# Reading the interface of a minibinder and a Gp49 family protein

The binder covers a surface formed by two helical stretches and a neighbouring loop and strand, where hydrophobic side chains lie among charged and polar ones. This surface belongs to the target, a Gp49 family protein from Pseudomonadota.

Target sequence: MDKQTKVTVERIDALRDQLEPHYFVLNTTTYCMLMLPNGFTVAEGMSACVDPANFNAELGEVYALQNAMTKAVNELWRMEGYRLAQELAPV

Starting minibinder, 86 residues: SNKEILKEKFKKANKLVTKLEKADEKEAEEIEKQIFKVFDEIIEIYGKMGKEKGVEILSEFAEKLRKNPDPLHMLVFVFYARRYLN

In silico complex, binder last:
Amino acid sequence: MDKQTKVTVERIDALRDQLEPHYFVLNTTTYCMLMLPNGFTVAEGMSACVDPANFNAELGEVYALQNAMTKAVNELWRMEGYRLAQELAPV
Amino acid sequence: SNKEILKEKFKKANKLVTKLEKADEKEAEEIEKQIFKVFDEIIEIYGKMGKEKGVEILSEFAEKLRKNPDPLHMLVFVFYARRYLN
Repeated sequence: MDKQTKVTVERIDALRDQLEPHYFVLNTTTYCMLMLPNGFTVAEGMSACVDPANFNAELGEVYALQNAMTKAVNELWRMEGYRLAQELAPV
Repeated sequence: SNKEILKEKFKKANKLVTKLEKADEKEAEEIEKQIFKVFDEIIEIYGKMGKEKGVEILSEFAEKLRKNPDPLHMLVFVFYARRYLN
């Protein structure tokens, strides 16, 4: 059994696939929070509709999710890197 | 069932996106075509299930992705599409 010494793409992909989106709207701005099943919030994103007459709730969710997911992938790499670093050489 | 078929197509799309992320320029165009074929199949199945809003939103999303392909946004397509299963 090999001891893991680096974060793998497969590990990050598995975490990303477990993310759960939670949406809410303030006025015409849609927010998306991406949380792991244990309740840990990894990232959030938003999408603002400038003209209220053009507001579409599901399109707002799509765009907020895109924004949130870009941030979440970056956060997962950083957090997993930190977790592994502490396992290998605690400070 | 349509739900089971969709779940398999979600898995297939995600695997293809993983291949796309590793692909060189020569391979990428073909893999993208395969991904969009799977997206079209997902939309078609939702159409058969009467998910009119899902067809509308996913079709618009796929159209934008064809103009500006991006692996992460392709994964977002699959991620968002799951909401219409229920």

All structures and outcomes here are computed, and none is measured. Each design is compared with the baseline, the best design so far, and only an improvement is carried forward.

## Binder helices 3 and 4 against the target helices

Binder L75, on helix 4, only grazes target R16. Is complex formation favoured or disfavoured by L75T?

Prediction: Neither; formation is about the same. T75 packs against R16 and hydrogen-bonds to it, while binder T18, E21 and K22 gain polar contacts. Extra contacts need not make a better design.

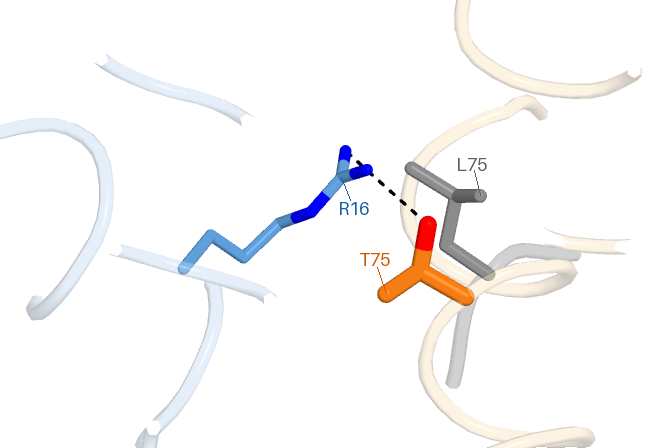
L75T beside target R16, with the old side chain gray, the new one orange and the target blue. Dashes in these pictures mark polar contacts in a single prediction; the text follows the consensus of the predictions, so the two can differ.

Binder F61, on helix 3, rests on target V62 and Q66. Could F61M cost the binder some grip?

Prediction: No, the modelled grip tightens, and F61M joins the baseline. M61 touches only V62, so flexible methionine may simply fit more easily than a rigid ring.

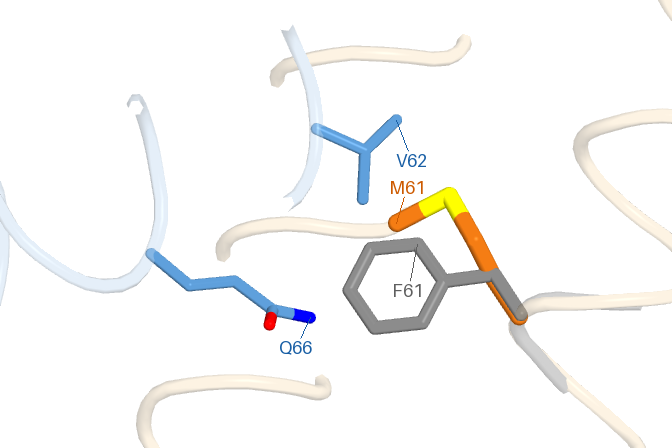
F61M with target V62 and Q66.

Binder L72, on helix 4, lies against target M69 and T70. How does L72N affect the bound state?

Prediction: The computed bound state is destabilised. N72 hardly reaches T70 and leaves M69, suggesting that a polar amide cannot replace leucine's hydrophobic packing.

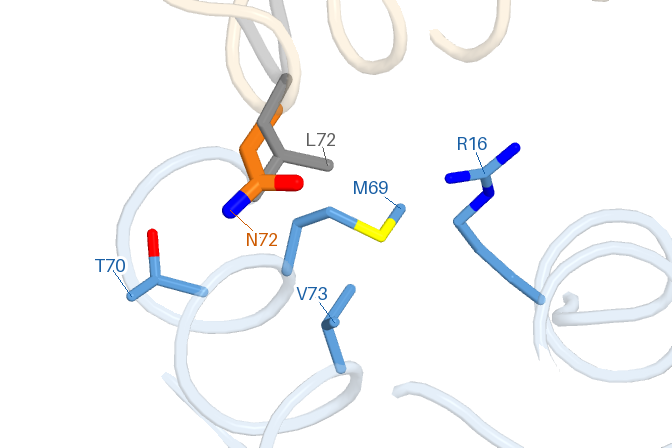
L72N with target R16, M69, T70 and V73.

Binder K53, on helix 3, leans on target E58. What is the net effect of K53E?

Prediction: A net loss in predicted binding. E53 brings a negative charge close to E58, and the two probably repel.

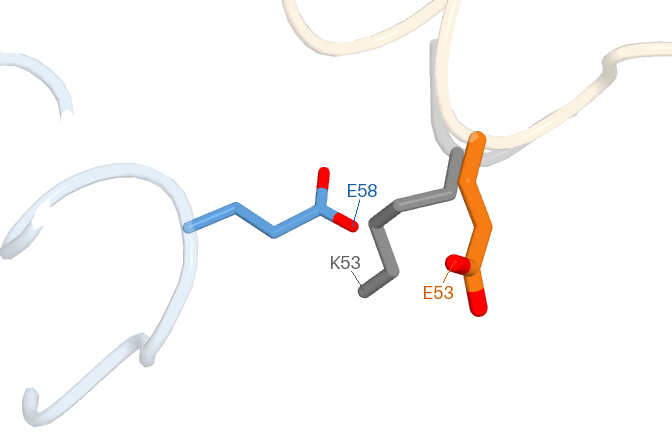
K53E beside target E58.

## Around the target's loop, strand and adjoining helices

Binder F79, on helix 4, covers target L19, P21, L65 and M69. Would the binder hold more firmly with F79I?

Prediction: Yes, a firmer hold is expected, and F79I enters the baseline. I79 keeps all but L19. Binder E21 gains a salt bridge to target R16 and binder Y80 reaches target Y23, while binder E60 leaves target L59. The smaller side chain may let its neighbours settle better.

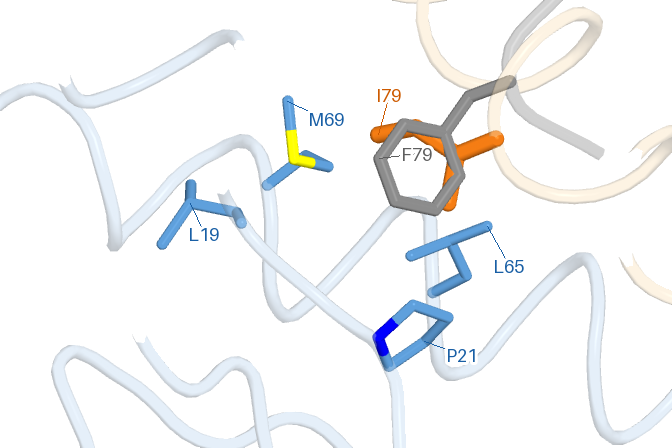
F79I with target L19, P21, L65 and M69.

Binder V76, on helix 4, nestles among target L65, Q66 and M69. Does V76Y favour or disfavour complex formation?

Prediction: Formation is strongly disfavoured. No reliable bound arrangement emerges, plausibly because tyrosine is too large for the space.

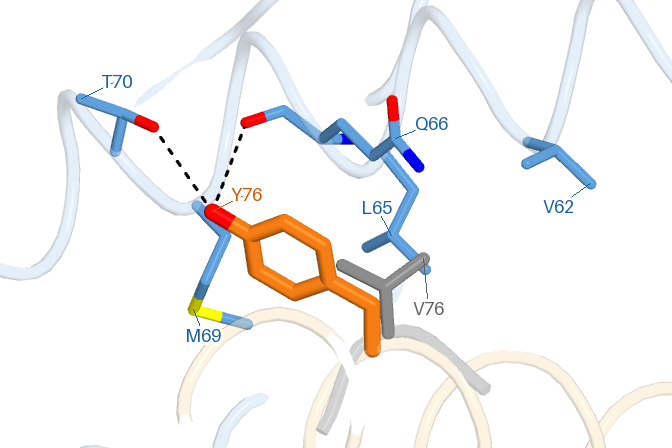
V76Y with target V62, L65, Q66, M69 and T70.

Binder K53 still touches target E58. Could K53M loosen the grip?

Prediction: No, the modelled grip stays much as before. M53 keeps that contact, binder Y84 gains a hydrogen bond to E58, and binder K64 loses one to target Y63. Lysine's charge appears dispensable.

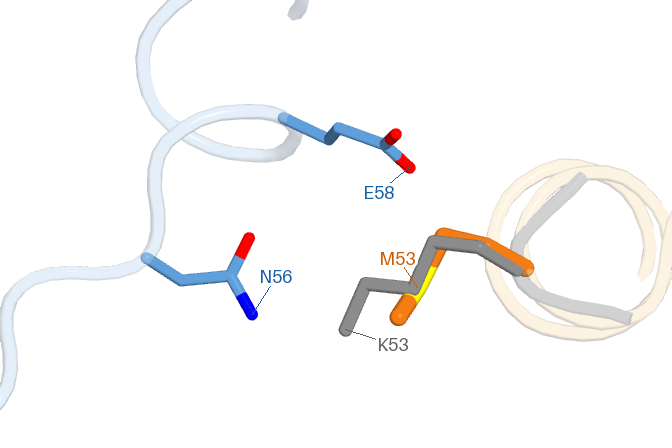
K53M with target N56 and E58.

Binder R82, on helix 4, just brushes target D17 and L19. What does R82I do to the bound state?

Prediction: The computed bound state is greatly destabilised. The binder can no longer be placed with confidence, a result that arginine's light contacts do not explain.

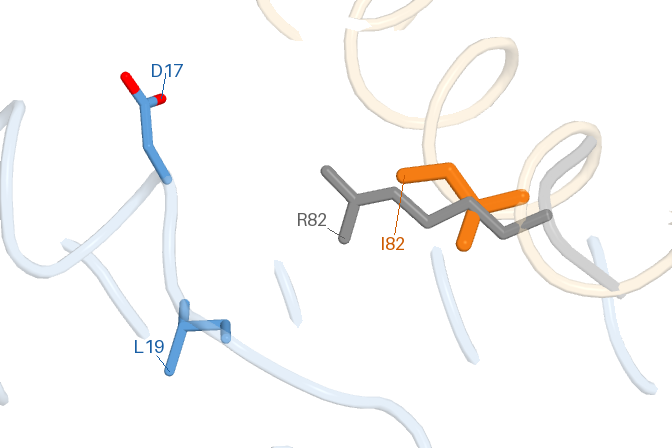
R82I laid onto the earlier design's pose, with target D17 and L19.

Binder Y80, on helix 4, contacts target Y23, E58, E61, V62 and L65, hydrogen-bonding to E61 and the E58 backbone. What is the net effect of Y80H?

Prediction: A net loss in expected binding. H80 touches only E58 and V62 and makes neither hydrogen bond. It probably lacks the reach of tyrosine's ring and hydroxyl.

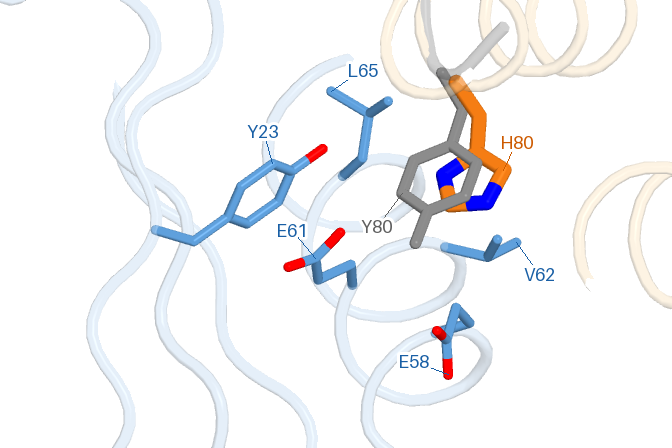
Y80H with target Y23, E58, E61, V62 and L65.

In the baseline carrying F61M+F79I, binder L75 sits against target R16. Would L75T give a firmer hold here?

Prediction: Yes, the predicted hold is firmer, and L75T is kept. T75 adds a hydrogen bond to R16. On helix 1, binder N14 meets target D17, and binder T18 packs against and hydrogen-bonds to target D13. The same mutation is neutral in the starting design, so its value seems to depend on the surrounding residues.

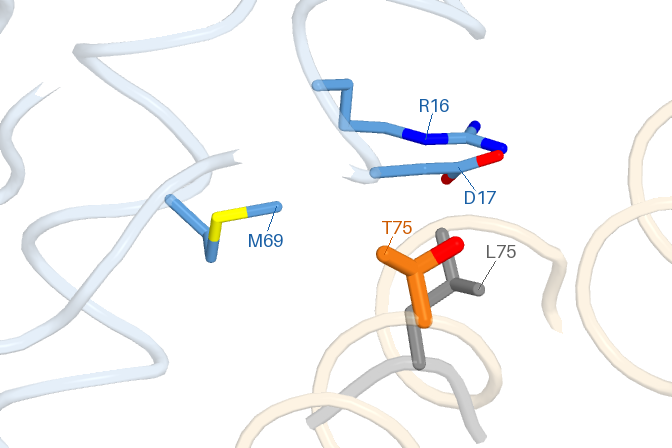
L75T with target R16, D17 and M69.

Binder R82 now hydrogen-bonds to the backbone of target D17 and L19. Is complex formation favoured or disfavoured by R82I in this setting?

Prediction: Strongly disfavoured, again without a dependable bound structure. Isoleucine's side chain cannot donate hydrogen bonds, so the binder may lose an anchor at the loop.

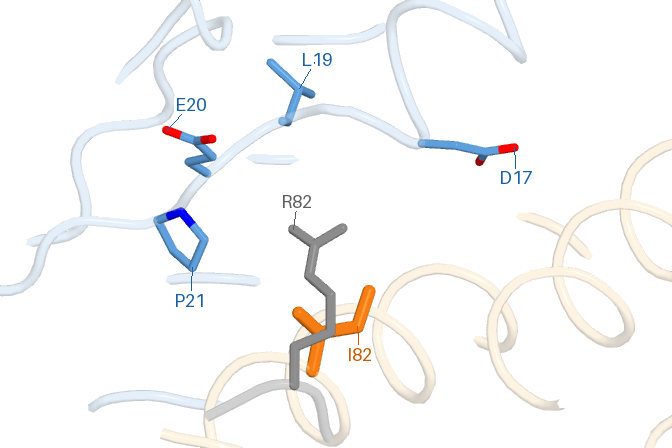
R82I laid onto the earlier design's pose, with target D17, L19, E20 and P21.

Binder V76 remains against target L65, Q66 and M69. Could V76L cost some grip?

Prediction: Yes, the modelled grip loosens. L76 retains L65 and Q66 but loses M69. Together with the tyrosine result, this suggests a site suited to a compact side chain.

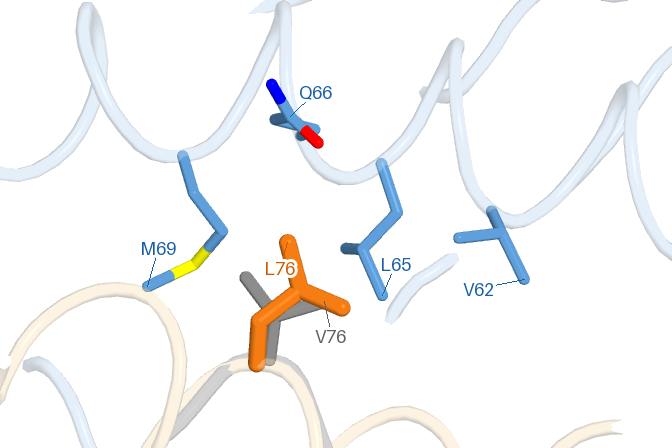
V76L with target V62, L65, Q66 and M69.

Binder T75 touches and hydrogen-bonds to target R16. How would you characterise the impact of T75F?

Prediction: The computed bound state is essentially unaltered. F75 lies against R16 without the hydrogen bond. Binder T18 switches from target D13 to R16, binder K22 switches from target E10 to D13, and binder R83 packs against target E61. These rearrangements may offset the lost bond.

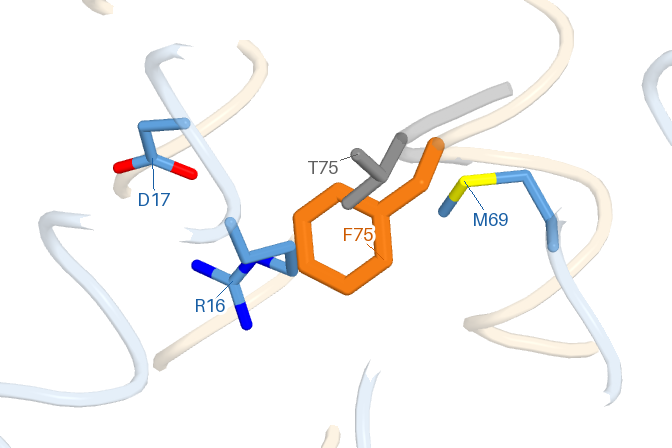
T75F with target R16, D17 and M69.

Binder I79 fits against target P21, L65 and M69. What is the net effect of restoring phenylalanine with I79F?

Prediction: A large loss in predicted binding. F79 keeps M69 but trades P21 and L65 for target R16, D17 and L19, and binder R82 loses its bond to the L19 backbone. The bulky ring probably fits poorly and disturbs that anchor.

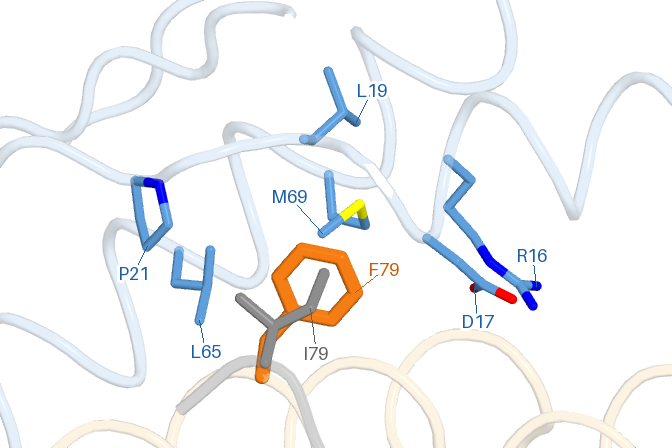
I79F with target R16, D17, L19, P21, L65 and M69.

Starting again from binder I79 on target P21, L65 and M69, would I79H hold more firmly?

Prediction: No, the expected hold is about the same. H79 touches target D17, L19 and M69 and hydrogen-bonds to the R16 backbone. That bond and a smaller ring may explain why histidine is tolerated where phenylalanine is not.

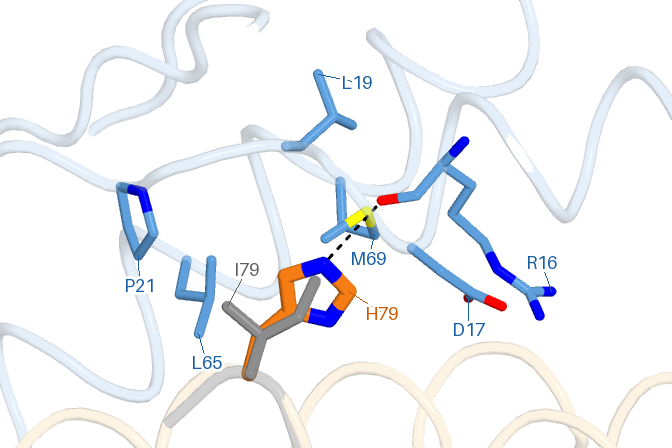
I79H with target R16, D17, L19, P21, L65 and M69.

## Polar side chains on the target helices

Binder K22, on helix 1, packs against target E10 and forms a salt bridge with it. Does K22N favour or disfavour complex formation?

Prediction: Neither, to any clear degree. N22 hydrogen-bonds to E10, which apparently serves about as well as the charge pair.

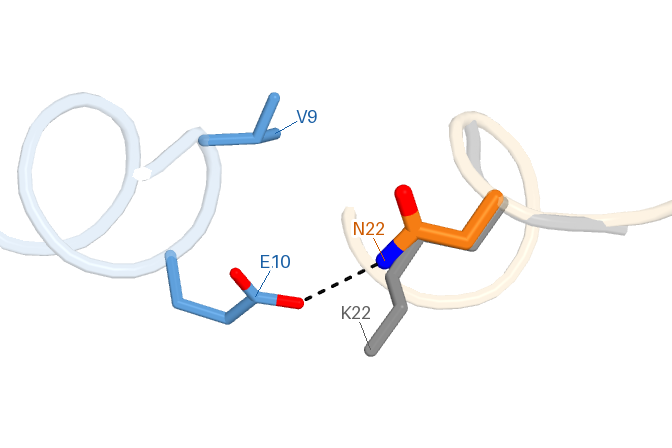
K22N with target V9 and E10.

Binder K53 lies alongside target E58. Could K53I weaken the grip?

Prediction: No, the predicted grip is little changed. I53 preserves the contact, as methionine does, suggesting that avoiding a negative charge matters more than supplying a positive one.

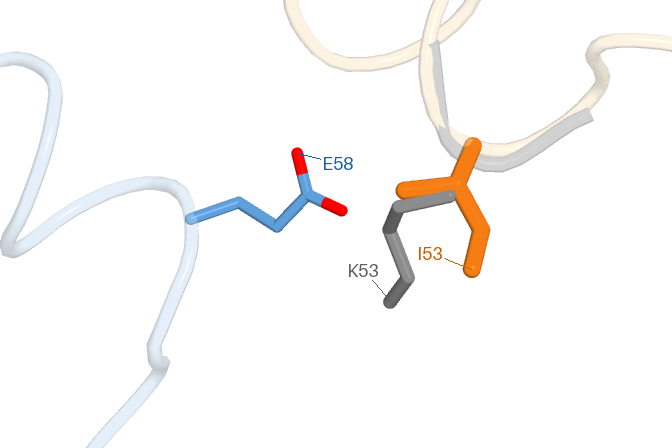
K53I beside target E58.

Binder H73, on helix 4, rests on target Q66. How does H73D affect the bound state?

Prediction: The computed bound state is stabilised, and H73D joins the baseline. D73 scarcely touches Q66, so the contacts do not explain the gain.

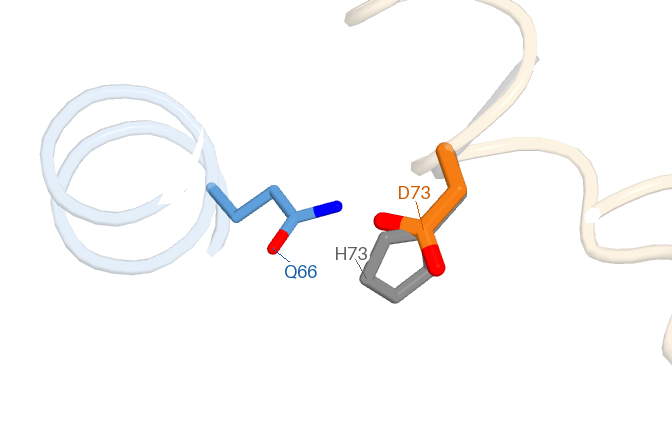
H73D beside target Q66.

## The interface as a whole

The best design carries F61M+H73D+L75T+F79I. It is predicted to bind far better than the starting design, and its interface is modelled with confidence.

Final sequence: SNKEILKEKFKKANKLVTKLEKADEKEAEEIEKQIFKVFDEIIEIYGKMGKEKGVEILSEMAEKLRKNPDPLDMTVFVIYARRYLN

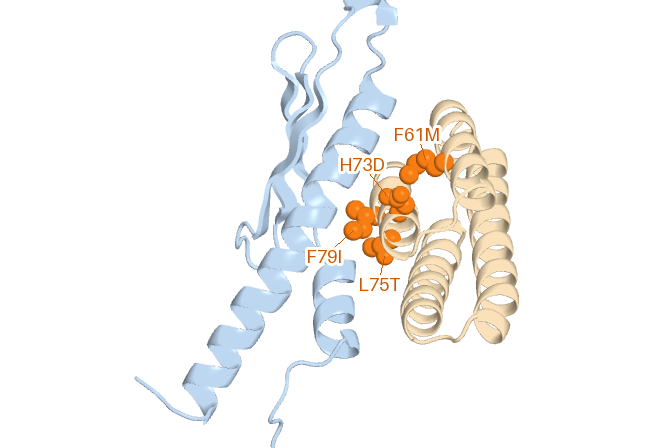
The final complex, with the target pale blue, the binder pale orange and side chains that differ from the start as orange spheres.

The predictions favour a binder whose helix 4 carries the interface. Around target L65 and M69, they prefer hydrophobic side chains of well-matched size: leucine at binder position 72, compact valine at 76 and isoleucine at 79, where histidine is also tolerated. Hydrogen bonds flank this patch, from binder Y80 to target E61 and the E58 backbone, and from binder R82 to the backbone of target D17 and L19.

Elsewhere on the binder, they favour methionine over phenylalanine at 61 and aspartate over histidine at 73. Threonine at 75 helps once F61M+F79I is present, and phenylalanine does about as well. Position 22 accepts lysine or asparagine, and 53 accepts lysine, methionine or isoleucine.

The predictions argue against glutamate at binder position 53, asparagine at 72, larger side chains at 76, phenylalanine at 79, histidine at 80 and isoleucine at 82.